The target was a bacterial acylphosphatase, a small enzyme that hydrolyses acyl phosphates. The site spanned a loop, the helix after it and nearby strands, mixing exposed aromatic rings with charged side chains.

Target sequence: MATTRAHIVVSGRVQGVFYRYSAVEEATRLGLSGWVKNLRDGRVEAVAEGERDAVERFVEWCRRGPPSAHVEKLDVDWEAPTGEFRGFETRY

Starting minibinder, 94 residues: DLKDITVTAKKRIRRDENGKPYKIFYVIAEVNGELLEFDIVVKGDNVYVYLNGEEPFLRLDSDGKYKALLSGSEEEIEAYKKIREIVLEKYKNQ

Predicted complex (target, then binder):
């Protein structure tokens, strides 16, 4: 079972739509660890780590986001996992 | 003046690294036609307000005193305090 890590940056109308709330819910459902945060420039940033299929599903969820979101761009960088996270949380 | 305030919040209970529960309220408010997004985090007797991934903007410690941990105008601080009161009152029995 391969573990992977994705660093994700989401652009568009992605703040003010409960994106972070929904991301925590989805990542937790998928058994992923990591975090999600709002950036000052209006984007959303996340790191998700866990089983490869689950991380891939989370990335695909991020491409759509919650119903009120309008995702214009999704930037994904795949990274070596570190094992540093315990659960999935909102960061500030 | 803070007359036209509409607040929508979603609550999540999380556990810290010691296993202790805390609450996060994801808040979207409309104040005089302006949309504000921020989080209220309740850890024991401490209440923190976070804005756009910064350090806590406001904190209410166990002594009931507000501490603004980041600078802001007096009007901004009062707006966040008012909205915080609305959210915490709405969820006080949950």
């Amino acid at each position: 079972m391969a573990t992977t890590r994705a660093h994700i940056v989401v652009s568009g109308r992605v703040q003010g739509v409960f994106y972070r709330y929904s991301a925590v819910e989805e990542a937790t459902r998928l058994g992923l660890s990591g975090w999600v945060k709002n950036l000052r420039d209006g984007r959303v940033e996340a790191v998700a780590e866990g089983e490869r299929d689950a991380v891939e599903r989370f990335v695909e969820w991020c491409r759509r986001g919650p119903p009120s979101a309008h995702v214009e761009k999704l930037d994904v960088d795949w990274e070596a996992p570190t094992g540093e996270f315990r659960g999935f949380e909102t960061r500030y | 003046d803070l007359k036209d305030i509409t607040v929508t919040a979603k609550k999540r209970i999380r556990r810290d690294e010691n296993g202790k529960p805390y609450k996060i309220f994801y808040v979207i408010a409309e104040v005089n036609g302006e949309l504000l997004e921020f989080d209220i985090v309740v850890k024991g007797d401490n209440v923190y307000v976070y804005l756009n991934g910064e350090e806590p903007f406001l904190r209410l410690d166990s002594d009931g005193k507000y501490k603004a941990l980041l600078s802001g105008s007096e009007e901004e601080i009062e707006a966040y305090k008012k909205i915080r009161e609305i959210v915490l009152e709405k969820y006080k029995n949950q």

The binder faced this site mainly with its beta strands. Each design added mutations to the reference, meaning the best design so far, and mutations were carried forward only when their design became the new reference. All structures and binding outcomes described here came from computation, not measurement.

## Design 1: K10R/R14M/Y26D

K10R/R14M/Y26D was predicted to impair binding. On the binder's second strand, Tyr26 had rested against target Phe18, Arg20, Tyr21 and Thr90, whereas aspartate reached only Phe18 and Tyr21. Binder Arg10 kept the lysine's partners, and Met14 traded a hydrogen bond to the target's Phe88 backbone for contact with Glu89. Losing the broad ring was a plausible cause, though it was not isolated.

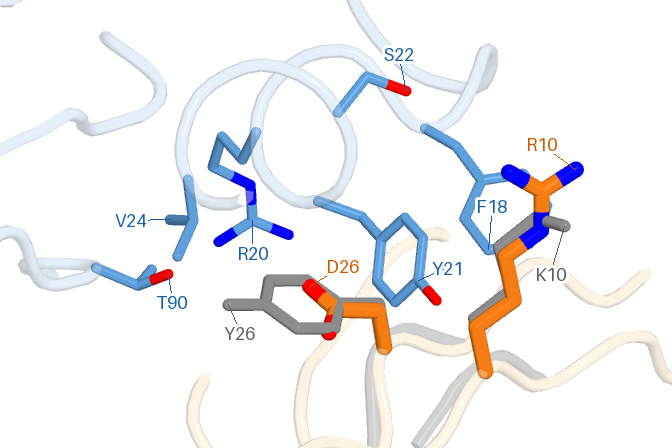
Y26D and K10R near target Phe18, Arg20, Tyr21 and Thr90, with old side chains gray, new ones orange and target residues blue. The close-ups each come from a single predicted structure, whose polar contacts are dashed; the text goes by what most predictions agree on, which may be fewer bonds.

## Design 2: T8F/K10L/E54M

The modelled interaction got weaker with T8F/K10L/E54M. Binder positions 8 and 10 still touched the same target rings. In a binder loop, Met54 lay against target Asn38, Leu39 and Arg40, packing that may not have repaid the loss of the glutamate's salt bridge to Arg40.

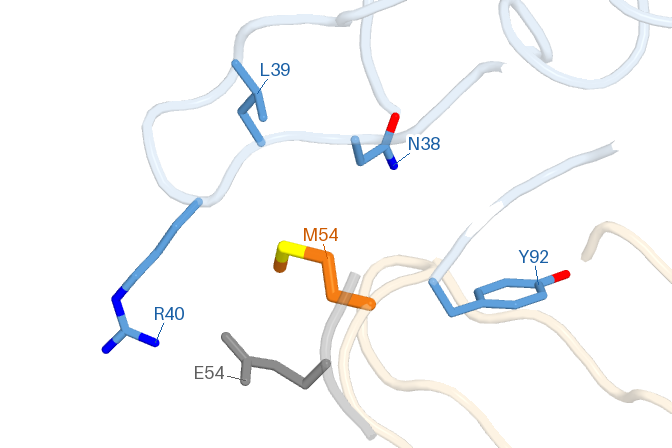
E54M beside target Asn38, Leu39, Arg40 and Tyr92.

## Design 3: K11M/E37A/V41T

K11M/E37A/V41T was predicted to be harmful. Glu37, on the binder's third strand, had formed a salt bridge with target Arg20 and hydrogen bonds with Asn38 and the Gly16 backbone. Alanine could make none of these, which probably explained the decline, since the other mutated positions kept their contacts.

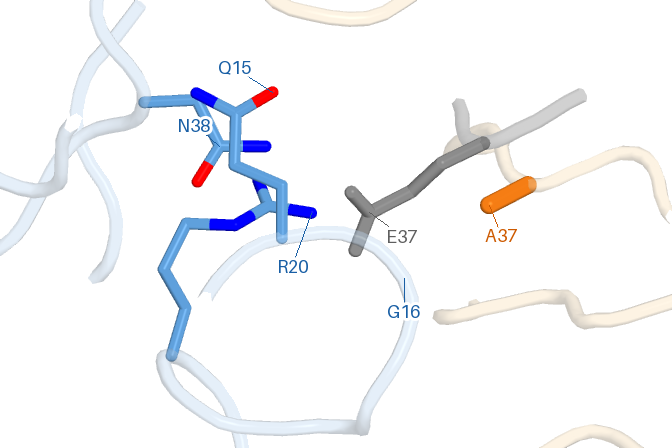
E37A near target Gly16, Arg20 and Asn38.

## Design 4: K11T/D45K/I86E

K11T/D45K/I86E was predicted to be harmless but no better, so the reference stayed. Binder position 11 only grazed target Tyr21, while positions 45, in a loop, and 86, in the helix, had no lasting target contact before or after.

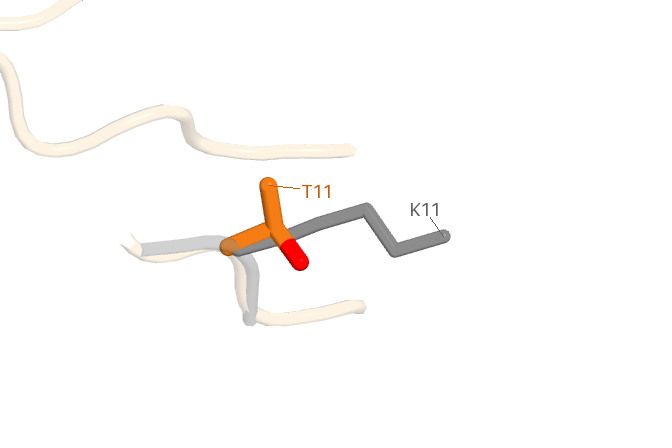
K11T, with no target residue close enough to be drawn.

## Design 5: Y26Q/E37I/D39N

Y26Q/E37I/D39N was predicted to diminish binding sharply, and the binder could not be placed reliably. In the reference, binder Tyr26 had touched target Arg20, while Glu37 and Asp39 both paired with its positive charge. Removing the ring and both acids together probably dismantled this cluster.

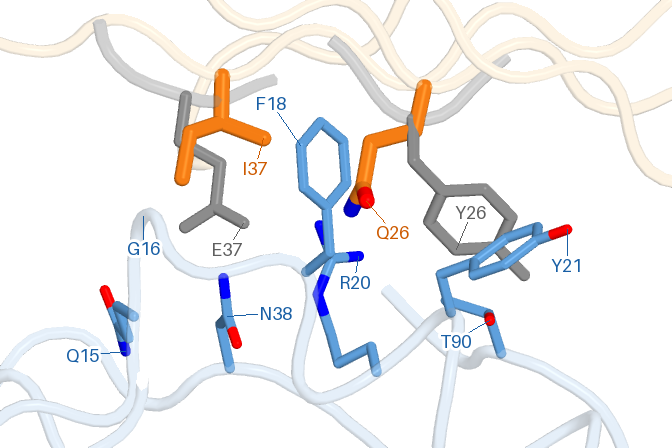
Y26Q and E37I laid onto the reference pose, near target Phe18, Arg20, Tyr21 and Asn38.

## Design 6: T8V/I28V/E54D

With T8V/I28V/E54D, the modelled interaction weakened. Binder Val8 stayed against target Phe18, but Val28 lost the isoleucine's contact with target Val17, and binder Asp54 no longer paired with target Arg40. Both of these side chains had become one carbon shorter, suggesting that even conservative mutations can cost useful reach.

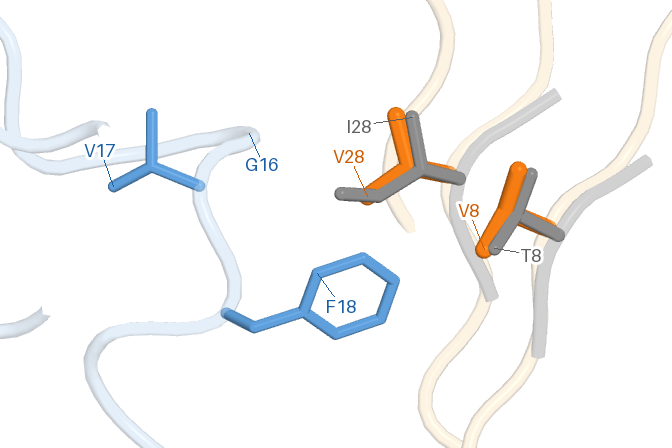
I28V and T8V beside target Gly16, Val17 and Phe18.

## Design 7: R12Y/R14E/Y26Q

R12Y/R14E/Y26Q was predicted to diminish binding. Binder Tyr12 and Glu14 gained hydrogen bonds to target Thr90, and binder Gln26 gained one to the target's Tyr21 backbone. However, the ring at 26 was gone, and the new glutamate sat near the like charge of target Glu89. Added hydrogen bonds often yield little because they replace bonds to water.

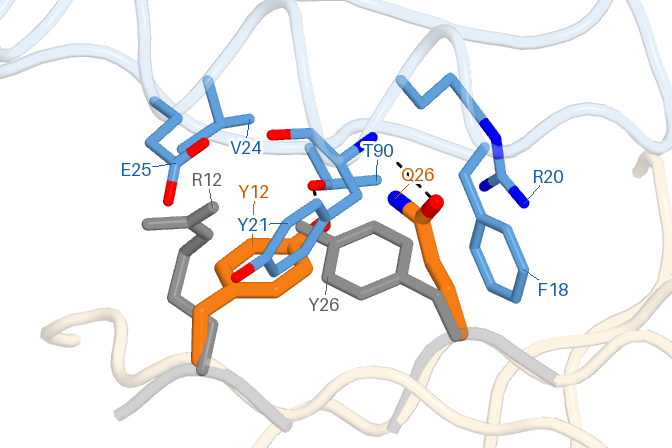
Y26Q and R12Y among target Phe18, Tyr21, Val24 and Thr90.

## Design 8: I28V/G53M/E54Y

I28V/G53M/E54Y was predicted to be harmful. Binder Val28 again missed target Val17, and binder Met53 only brushed target Tyr92. The tyrosine at 54 hydrogen-bonded to target Lys37 and the Tyr92 backbone, perhaps a poor exchange for the salt bridge to Arg40.

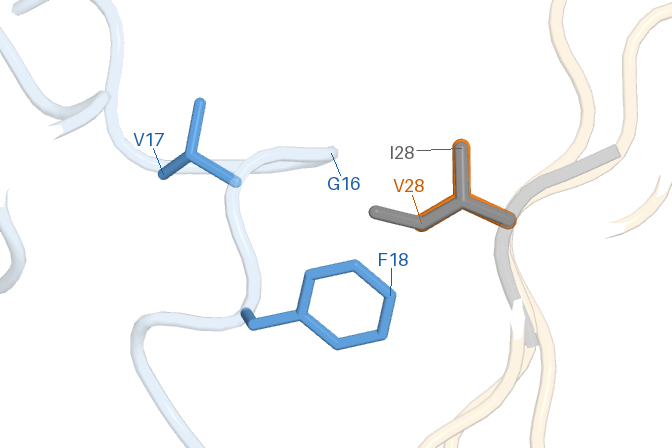
I28V next to target Gly16, Val17 and Phe18.

## Design 9: I24N/Y26F/D39L

The modelled interaction got far weaker with I24N/Y26F/D39L, leaving no trustworthy pose. Binder Ile24 had been peripheral, and Y26F removed only a hydroxyl. The likelier culprit was D39L, because leucine could supply neither the aspartate's salt bridge to target Arg20 nor its hydrogen bond to target Tyr92.

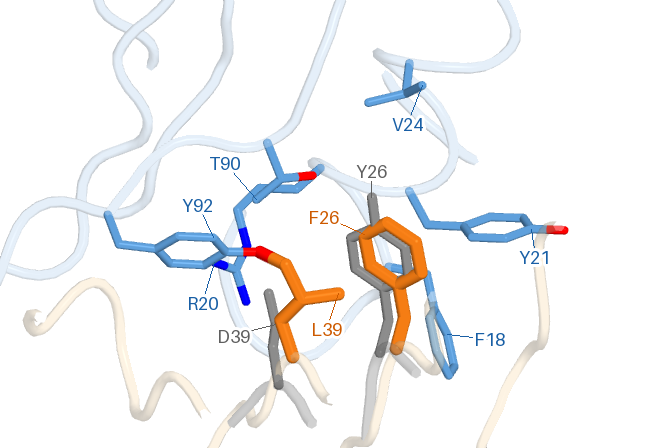
Y26F and D39L with target Arg20, Tyr21, Thr90 and Tyr92.

## Design 10: R14M/I24D/E37Q

R14M/I24D/E37Q was predicted to impair binding severely. No dependable pose emerged, so the cause remained uncertain. Glutamine at binder position 37 removed a charge facing target Arg20, aspartate at 24 added one near target Tyr92, and methionine at 14 lacked the group that had bonded to the target's Phe88 backbone.

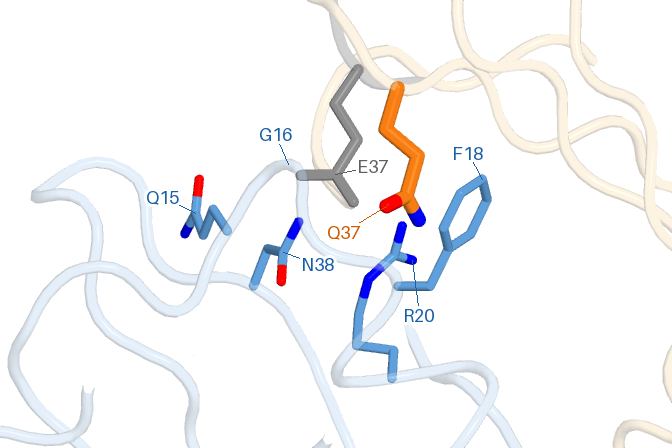
E37Q laid onto the reference pose, near target Gly16, Arg20 and Asn38.

## Design 11: K10G

K10G alone was predicted to be very harmful, and the binder's placement became uncertain. Binder Lys10 had lain against target Phe18 and Tyr21. Glycine removed that side chain and, being a poor strand former, may also have loosened the first strand.

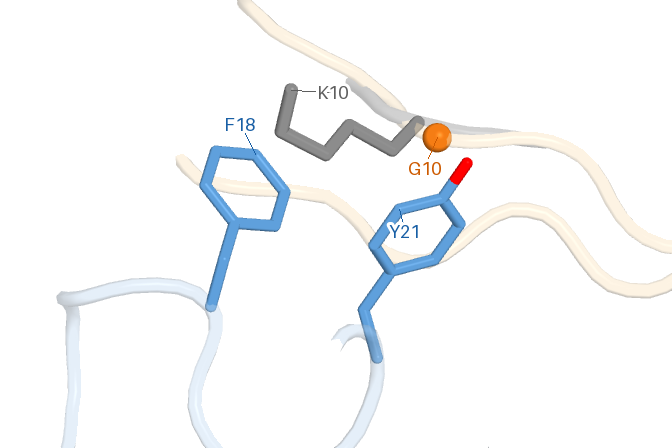
K10G beside target Phe18 and Tyr21.

## Design 12: R12E/Y26M/N52R

R12E/Y26M/N52R made the modelled interaction much weaker. Binder Glu12 lost the arginine's contacts with target Tyr21, Val24 and Glu25, possibly through repulsion by Glu25. Methionine at 26 no longer covered target Phe18 or Arg20. Binder Arg52 reached target Gln15 and Arg40, apparently too little to compensate.

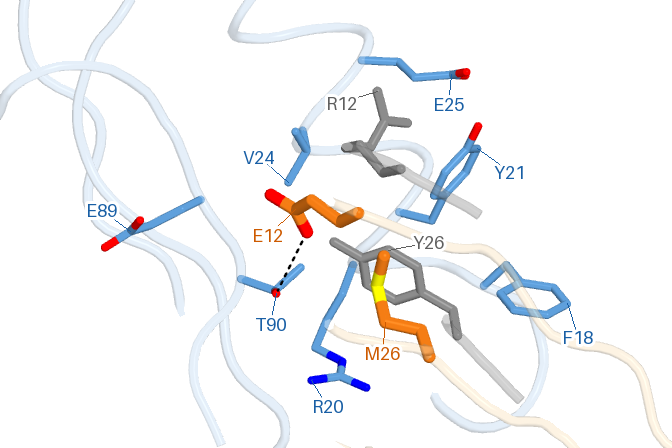
Y26M and R12E facing target Phe18, Tyr21, Glu25 and Thr90.

## Design 13: R14F

R14F was predicted to improve binding, and this design became the reference. On the first strand, phenylalanine gave up the hydrogen bond to the target's Phe88 backbone and settled against Val24 and Glu89. Binder Arg12 meanwhile left target Tyr21 for a salt bridge with Glu25 and a hydrogen bond with Thr28. The gain could have come from the ring covering nonpolar surface, from this rearrangement, or both.

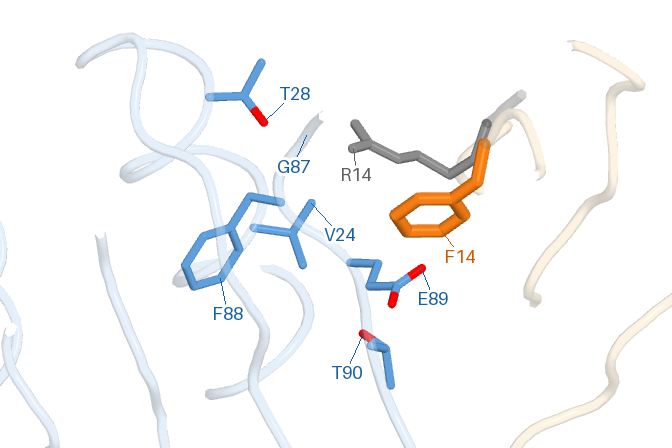
R14F near target Val24, Phe88 and Glu89.

## Design 14: E37D

E37D left predicted binding about the same and was not kept. Although shorter, aspartate preserved the bonds to target Gly16, Arg20 and Asn38, suggesting that the carboxylate mattered more here than side-chain length.

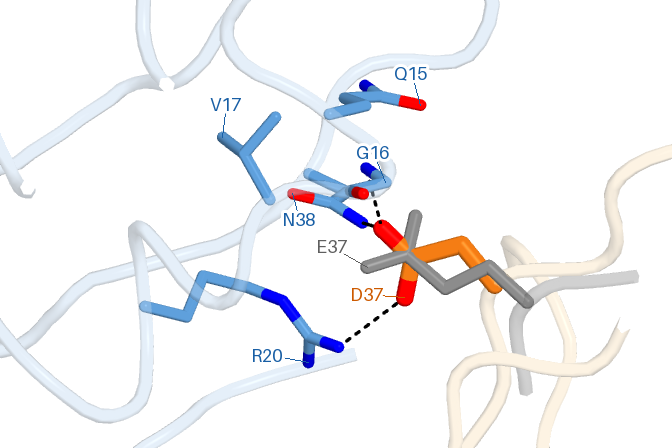
E37D beside target Gly16, Arg20 and Asn38.

## Design 15: E37R

E37R was predicted to diminish binding greatly. The glutamate's polar network vanished, and in an altered pose the arginine merely skimmed target Tyr21 and Val24. A positive charge was probably incompatible with a position facing target Arg20.

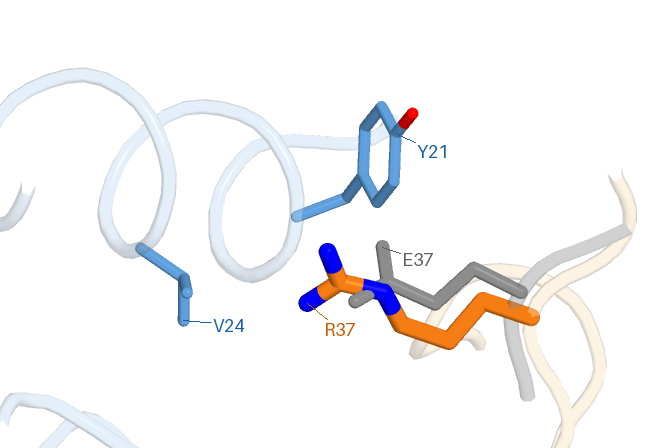
E37R near target Tyr21 and Val24, with the old binder laid onto the new pose.

## Design 16: T8V/E37D/G53D

The modelled interaction got stronger with T8V/E37D/G53D, which became the reference. Binder Val8 and Asp37 retained their predecessors' contacts, while loop residue Asp53 formed a salt bridge with target Arg40, which glycine had hardly touched. Because E37D alone had been neutral, the new charge pair was the likeliest contributor, although T8V could have helped.

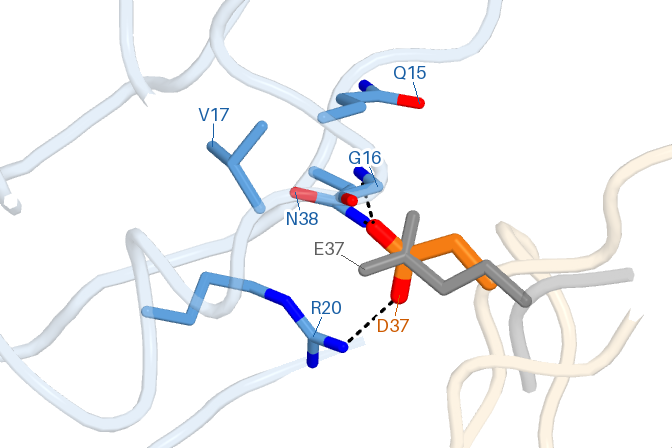
E37D among target Gln15, Gly16, Arg20 and Asn38.

## Design 17: R12L/Y26F/I28V

R12L/Y26F/I28V was predicted to boost binding and was carried forward. Binder Leu12 exchanged polar bonds to target Glu25 and Thr28 for packing along Tyr21, Val24 and Glu25. Phenylalanine at 26 kept the tyrosine's packing without its hydrogen bond to target Thr90. Valine at 28 still met target Gly16 and Phe18; this reference already lacked the Val17 contact. A more hydrophobic surface may have suited the target helix, but no mutation was isolated.

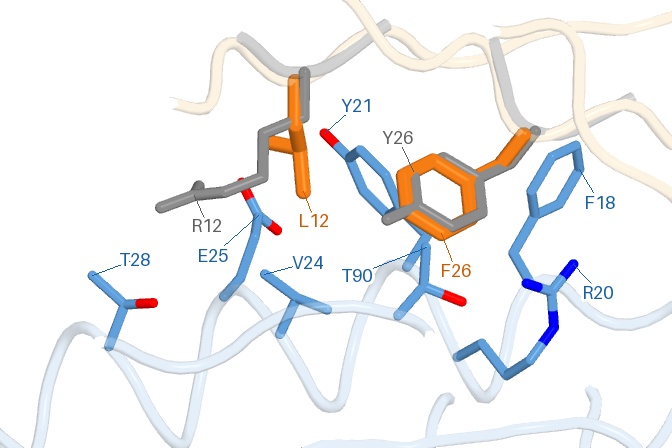
Y26F and R12L against target Phe18, Tyr21, Val24 and Glu25.

## Design 18: V8L/K11L/A68V

V8L/K11L/A68V was predicted to be helpful and became the reference. Binder Leu8 touched target Phe18 as valine had, while binder Leu11 stayed marginal and Val68 made no steady contact. The contacts did not explain the gain.

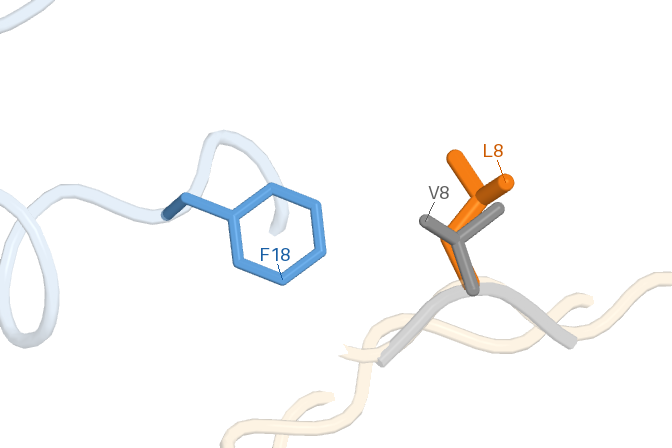
V8L beside target Phe18.

## What the predictions favored

Design 18 was the best overall, with a confidently modelled interface and far stronger predicted binding than the start. It carried T8L/K11L/R12L/R14F/Y26F/I28V/E37D/G53D/A68V.

Final sequence: DLKDITVLAKLLIFRDENGKPYKIFFVVAEVNGELLDFDIVVKGDNVYVYLNDEEPFLRLDSDGKYKVLLSGSEEEIEAYKKIREIVLEKYKNQ

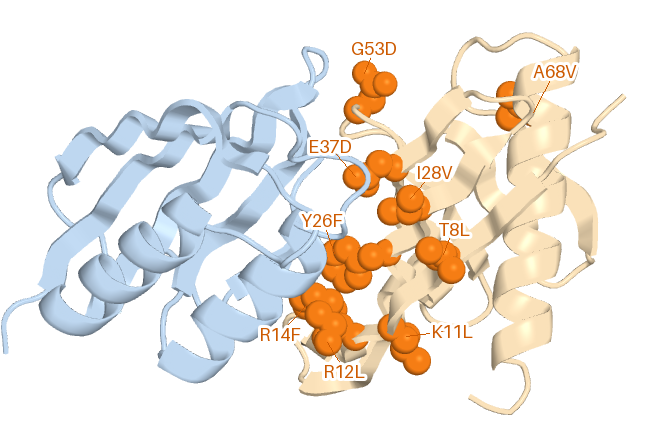
The final complex, with the target pale blue, the binder pale orange and side chains that differ from the start as orange spheres.

The predictions favored a largely hydrophobic binder face over target Phe18, Tyr21 and Val24. The binder supplied it with aliphatic residues at 8, 12 and 28, aromatic rings at 14 and 26, and the long side chain of Lys10.

Beside that face, they favored acids opposite the target's arginines: aspartate or glutamate at binder position 37 and aspartate at 39 for target Arg20, and aspartate at 53 for target Arg40. Designs fared worse when they removed the acid at 37 or 39, replaced binder Glu54, or lost the ring at 26, although most also carried other mutations. The clearest choices to avoid, each predicted to be very harmful alone, were glycine at binder position 10 and arginine at 37.